Client: The target is the putative trafficking protein particle complex subunit 2-like protein from Plasmodium ovale.

Target sequence: MSIMSICYLGEDDEILFFHSREENDEIASRFATYSTLNNIKKLMETNNKKGSEKRHDPYLGYVGINLSLFSSYKNYAYVIKIINFKIILTVDDSKNKYTDDILKSIFIKLHRIYADTVCNPFYEEHLGNESFLKKIKKVIETS

Starting nanobody, numbered sequentially along the chain: DVQLQASGGGSVQAGGSLRLSCVASQNILSVAIMGWYRQVPGSQRERVALIYKDNTNYAGSVEGRFTISRDNAKNSIYLQMNNLKPEDSAVYYCRADGRKIYWGQGTQVTVSS

Co-folded model of the target and the binder:
């Protein structure tokens, strides 16, 4: 399957949750996320200057590649500006299977998982509990 | 369990330079993402510069002006800040991101026009 990692970022651009299919070198993968954040910020600034931004569409689209020694992966972003919430997908798209529509569908599932988690009255202010991880792994498995 | 001690803040005029230092109480620089964040009152904390092994990452607003470095023998990272602007005024925090996330106390940087 082609989703290689999923990263949720919250206020202050802190990583709320990170999961990578490749279990070795998770810290290196998290470090690469910061380069992706730079690209996201540039894209958002460019869209604001044009005044034609799709301010209610959180799907930002393609935001660059990972220059990993093992492979070249594409990054896609989903951004909710008002709360500075972001989801970054890293995808192995070597077979060109991931259209914008497919990626939007995946992001909507991931956003719903987040929303259900933080709006639950038993929420304990942390992502990454066992239940949350299971839901994320299911999205990876079925995508 | 890991203590981070930041120092080197102060006041300078625009165009000036400062060098921040952060000393870790344990040898973690080779296994953690080390870095600097900054925050002005009422705003989100902002990533400034990160270093992991031989790789660095900078926020776009400081790229070309700031340089992060490390000295593993001294368990220290540094932030050389050149061509400072009033917009760089903030409390600067040292951070280590490994098995756990550790924050240092802040050091104030004030840049006057």

Consultant: Every structure and every effect on binding discussed here is a computational prediction, not a measurement.

Client: Is I51Q with Y52P in the nanobody expected to enhance or reduce affinity?

Consultant: It is expected to reduce it. In the binder's CDR2, Y52 lies against the target's helical residues I27, A28 and F31, while I51 only grazes F31. The variant has no reliable predicted pose. Proline removes the aromatic ring and constrains the backbone, which may explain the loss, though I51Q could contribute. The starting sequence remains the working design.

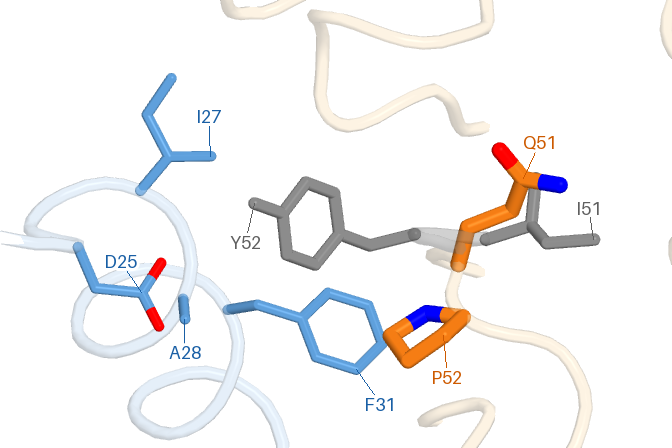
Y52P and I51Q on the earlier pose near target I27, A28 and F31, with old side chains gray, new ones orange and target residues blue. In every panel, a dashed line is a polar contact in that particular model; only those that persist from model to model count as bonds in the text.

Client: How would you categorise I51W with R95Y: affinity-enhancing, reducing or neutral?

Consultant: Affinity-reducing, by prediction. Binder I51 and the CDR3 residue R95 only brush target F31 and Y34, respectively, so lost contacts explain little. Two large rings may be hard to accommodate, but the variant cannot be placed well enough to tell.

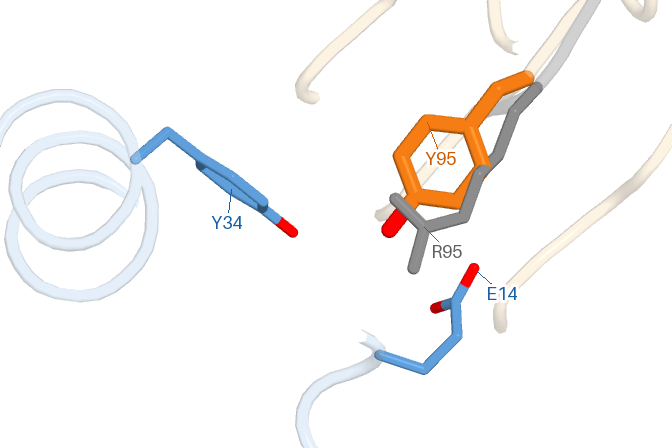
R95Y on the earlier pose, beside target E14 and Y34.

Client: What happens to binding if we go with N57K and Y58N?

Consultant: Predicted binding gets much weaker. In CDR2, N57 rests against target F31 and Y34 and hydrogen-bonds to S35, while the backbone of binder Y58 bonds to target N38. No dependable pose emerges. A long, charged lysine may fit this helix face poorly, and replacing the tyrosine could shift the neighbouring backbone.

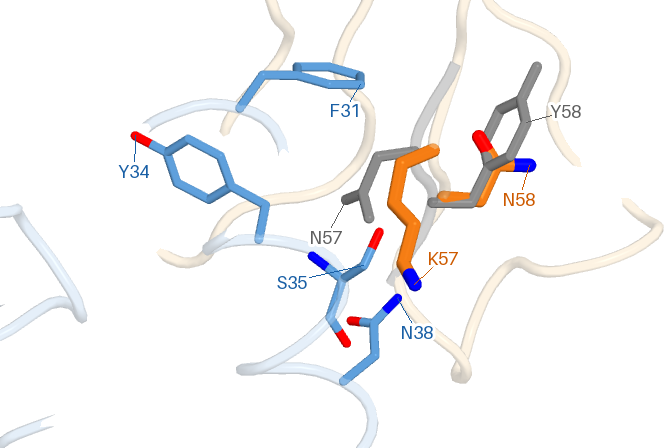
N57K and Y58N on the earlier pose, with target F31, Y34, S35 and N38.

Client: Assess whether Y52M with R95S damages binding.

Consultant: It does; modelled binding suffers. Flexible methionine replaces the binder's ring over target I27, A28 and F31, and serine shortens the side chain near target Y34. The new arrangement is uncertain, but hydrophobic character alone may not substitute for a flat ring.

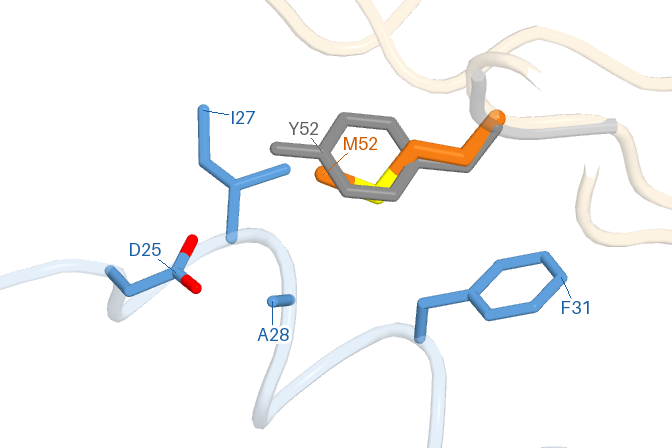
Y52M on the earlier pose, facing target I27, A28 and F31.

Client: Is Y52F with D97Q expected to raise or lower affinity?

Consultant: It is expected to lower it. Phenylalanine keeps the binder's ring but drops its hydroxyl, and glutamine removes the charge behind the salt bridge from CDR3's D97 to target R30. Losing that charge is a plausible cause, although there is no trustworthy pose and the mutations come together.

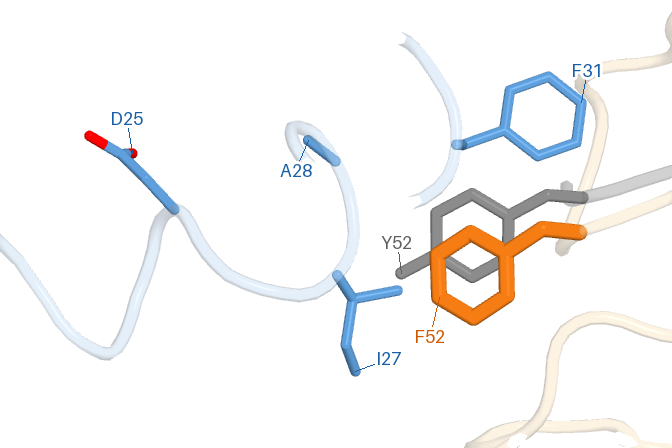
Y52F beside target D25, I27, A28 and F31.

Client: Categorise Y52I with R95V for me.

Consultant: The pair is predicted to be affinity-reducing. Both new side chains branch close to the backbone, and isoleucine may cover target I27, A28 and F31 less well than tyrosine does. Valine also removes the binder's charge near target Y34. The variant's contacts remain unresolved.

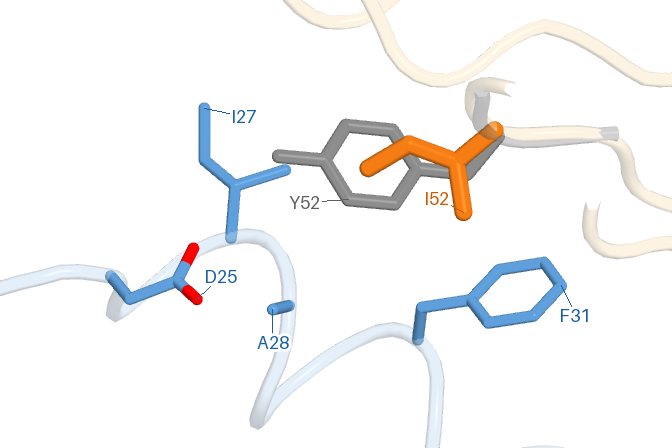
Y52I on the earlier pose, against target I27, A28 and F31.

Client: What happens with A59P and D97E?

Consultant: Predicted binding improves. Binder E97 keeps the salt bridge to target R30 and now both touches and hydrogen-bonds to target Y34, probably because glutamate reaches one carbon further. In CDR2, P59 only skims target N38, as alanine does, and binder L50 loses its contact with target F31. The contacts point toward glutamate, but proline could help by stiffening the backbone. Both mutations enter the working design.

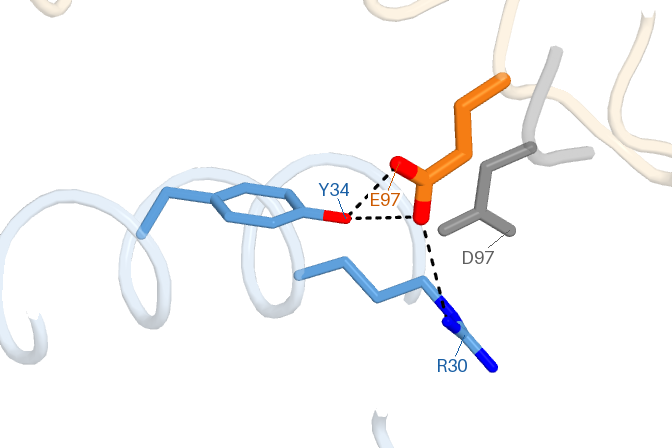
D97E with target R30 and Y34.

Client: Assess whether Y52F with E97D harms binding.

Consultant: It does; computed binding weakens. Binder F52 still covers target I27, A28 and F31. Binder D97 retains the salt bridge to target R30 and the hydrogen bond to Y34, but no longer nestles against that ring. This fits a preference for the longer acid, though the missing tyrosine hydroxyl may also matter.

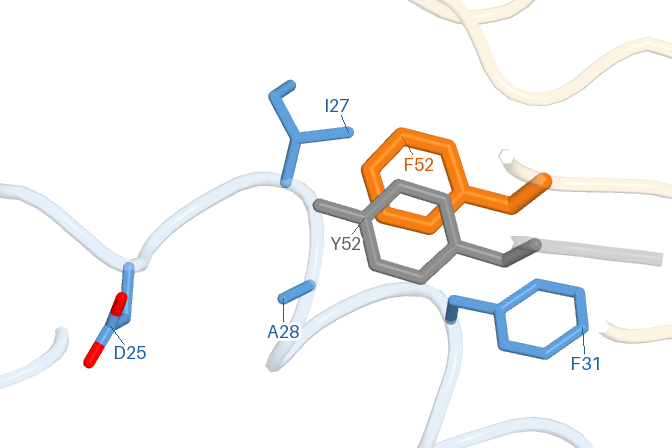
Y52F near target D25, I27, A28 and F31.

Client: Should we expect Y52N with R95N to enhance or reduce affinity?

Consultant: Expect a large reduction. A small polar amide replaces the binder's ring against target I27, A28 and F31, probably a poor match for that nonpolar patch. Binder R95, lightly touching target Y34, also loses its length and charge. No credible pose is available to separate these effects.

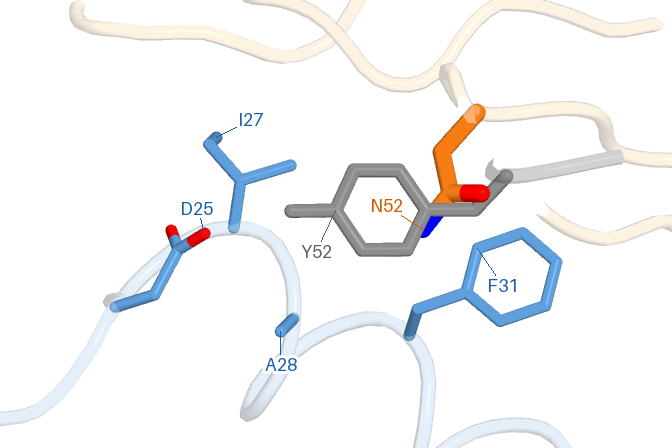
Y52N with target D25, I27, A28 and F31.

Client: Which category fits I33F with G98M?

Consultant: Strongly affinity-reducing, according to the prediction. In CDR1, I33 sits among target I27, R30 and F31, while G98 in CDR3 just reaches I27. Both mutations add bulk near the same stretch of helix, so crowding is plausible, although the variant has no settled placement.

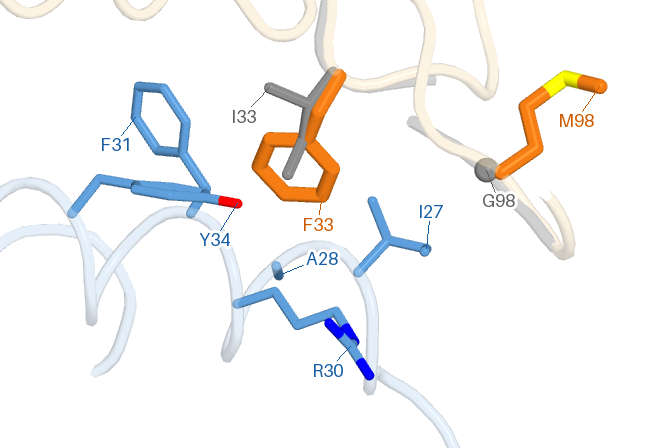
I33F and G98M on the earlier pose, near target I27, R30 and F31.

Client: What happens if we choose Y52V and N57R?

Consultant: Binding is predicted to get far weaker. Binder Y52 and N57 both lean on target F31, so this disturbs two of that ring's partners, and no convincing pose results. Valine may be too small, while arginine, like lysine earlier, brings positive charge to a position whose contacts are uncharged.

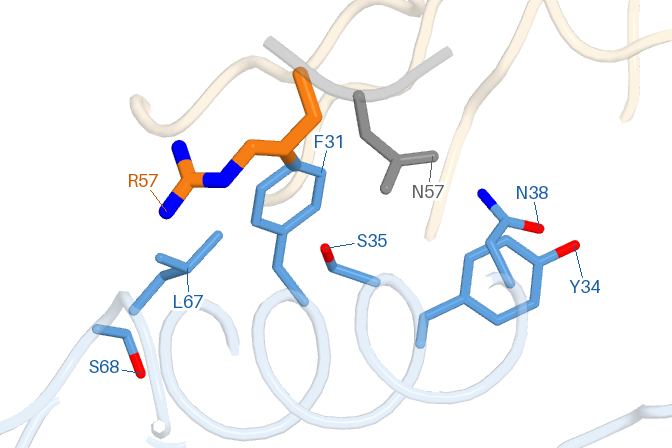
N57R among target F31, Y34, S35 and N38.

Client: Assess whether V31S with G98V damages binding.

Consultant: It doesn't; predicted binding is about the same. Binder positions 31, in CDR1, and 98 only graze target I27 before and after, suggesting some freedom at this edge. Binder R95 gains a hydrogen bond to target Y34 without evident benefit. Neither mutation is carried forward.

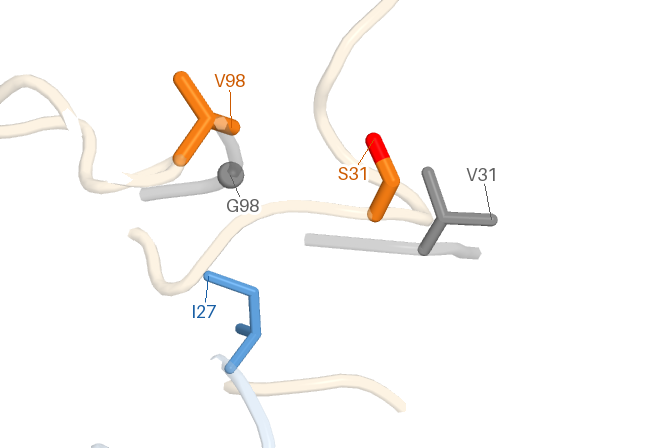
V31S and G98V beside target I27.

Client: Is I33F with Y52F expected to be enhancing or reducing?

Consultant: It is expected to be sharply reducing. Binder I33 and Y52 share target I27 and F31, and the variant cannot be positioned reliably. Both variants containing I33F fare very badly, which suggests a ring is too bulky there, though neither tests it alone.

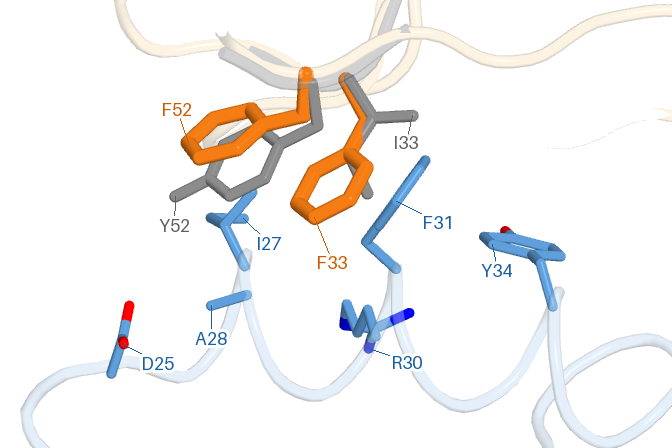
I33F and Y52F on the earlier pose, with target I27, A28, R30 and F31.

Client: Categorise L50F with I51V.

Consultant: Markedly affinity-reducing, as modelled. In CDR2, F50 contacts target F31 and Y34, where leucine contacts just Y34, and position 51 stays marginal. Binder R47 trades its hydrogen bond to target N38 for a salt bridge and backbone hydrogen bond with target D13, and binder N57 loses contact with target Y34. The larger ring may displace its neighbours, but the contacts don't clearly explain so large a loss.

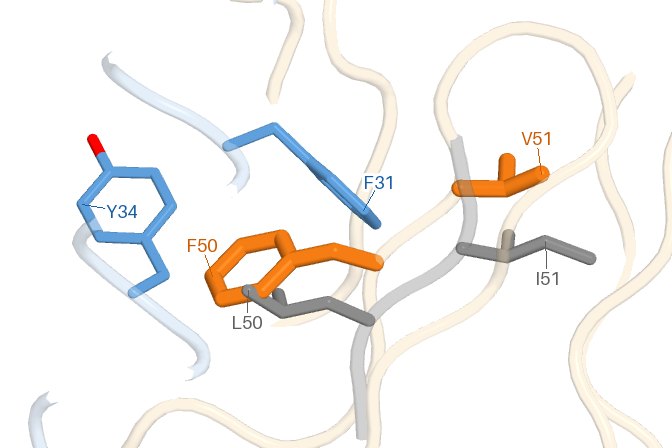
L50F and I51V with target F31 and Y34.

Client: What happens to binding with G98L and I101Y?

Consultant: It is predicted to improve. In CDR3, I101 has no steady target contact, whereas Y101 lies against target E14 and hydrogen-bonds to R30 and the backbone of I15. Tyrosine's long ring and polar tip seem suited to linking the target's loop and helix. Binder L98 only brushes target I27 and R30. Binder Y52 and R95 also gain hydrogen bonds, to target D25 and Y34 respectively. The tyrosine looks the likelier contributor, but is not tested alone; both mutations join the working design.

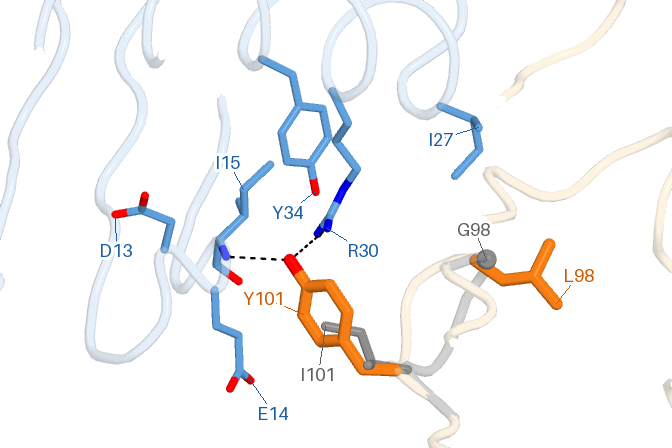
I101Y and G98L, with the old binder laid onto the new pose, near target E14, I15, I27 and R30.

Client: Assess whether N55L with N57Y damages binding.

Consultant: It doesn't; predicted binding improves. In CDR2, L55 keeps asparagine's contact with target F31 but offers a nonpolar surface. Binder Y57 extends that position's contacts from target F31 and Y34 to S35 and N38, and hydrogen-bonds to N38. Together they plausibly cover the helix better.

Elsewhere, binder I33 gains contact with target Y34, and binder R47 moves its hydrogen bond from target N38 to the D13 backbone. Binder Y52 loses its bond to target D25, and binder Y101 its contact with target E14. The working design takes both mutations.

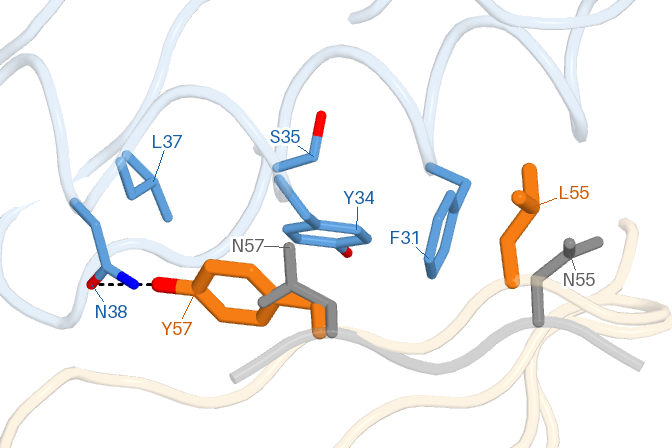
N57Y and N55L along target F31, Y34, S35 and N38.

Client: Is Y52L with L55F expected to enhance or reduce affinity?

Consultant: It is expected to reduce it. Binder L52 reaches target I27 and F31 but loses A28, while F55 contacts F31 just as leucine does. Binder Y57 gains a hydrogen bond to the backbone of target Y34, and framework Q44 loses contact with target D12. A ring at binder position 55 apparently cannot make up for one removed from 52.

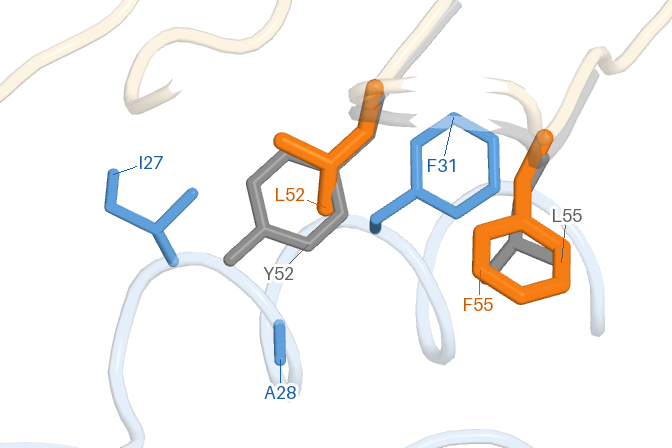
Y52L and L55F against target I27, A28 and F31.

Client: How would you categorise Y52F with Y57D?

Consultant: As affinity-reducing in the prediction. Binder F52 keeps its packing partners. Binder D57 still touches target F31 and hydrogen-bonds to N38, but gives up packing against Y34, S35 and N38. Binder I33 also loses target Y34, and binder Y58 its backbone bond to target N38.

Binder R47 switches from target D13 back to N38, binder R99 gains a salt bridge to target E26, and binder Y101 regains target E14. These apparently fail to offset the reduced coverage of the helix, so the working design stands.

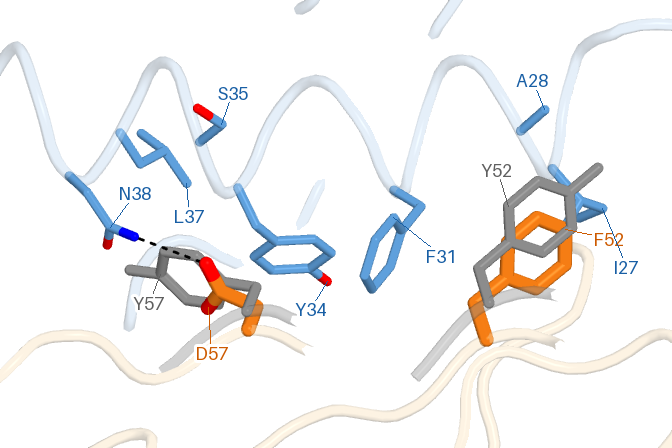
Y57D and Y52F with target I27, F31, Y34, S35 and N38.

Client: Which design comes out best overall?

Consultant: The one carrying N55L, N57Y, A59P, D97E, G98L and I101Y. It is predicted to bind far better than the start, with a confidently modelled interface.

Its sequence is: DVQLQASGGGSVQAGGSLRLSCVASQNILSVAIMGWYRQVPGSQRERVALIYKDLTYYPGSVEGRFTISRDNAKNSIYLQMNNLKPEDSAVYYCRAELRKYYWGQGTQVTVSS

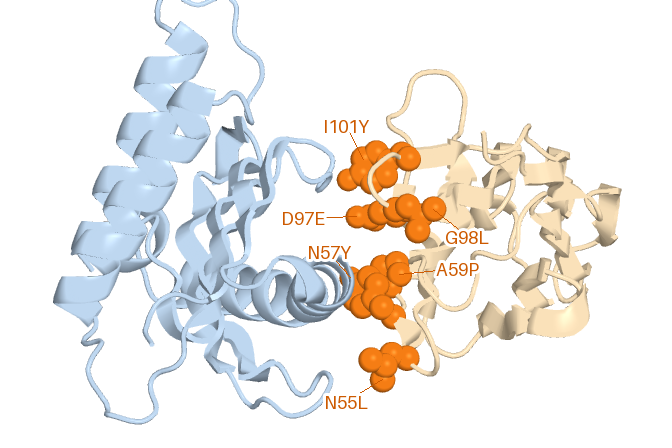
The whole final complex, with the target pale blue, the binder pale orange and side chains that differ from the start as orange spheres.

Client: So what does this target want from a binder?

Consultant: The predictions favour broad, largely hydrophobic coverage of the target helix from I27 to N38, centred on F31 and Y34. On the binder, that means aliphatic side chains at 33, 50 and 55 and tyrosines at 52 and 57.

Around that core, they favour polar groups with reach: binder E97 for target R30 and Y34, and binder Y101 for R30. In the final model, binder R47 and R95 form salt bridges with target E14, and the backbones of binder Y58 and G60 hydrogen-bond to target N38. Binder positions 31 and 98 appear more tolerant.

The predictions argue against phenylalanine at binder positions 33 or 50, either charge at 57, a shorter or neutral residue at 97, and replacing Y52 or R95. Because every variant pairs two mutations, each of these single-position preferences remains an inference.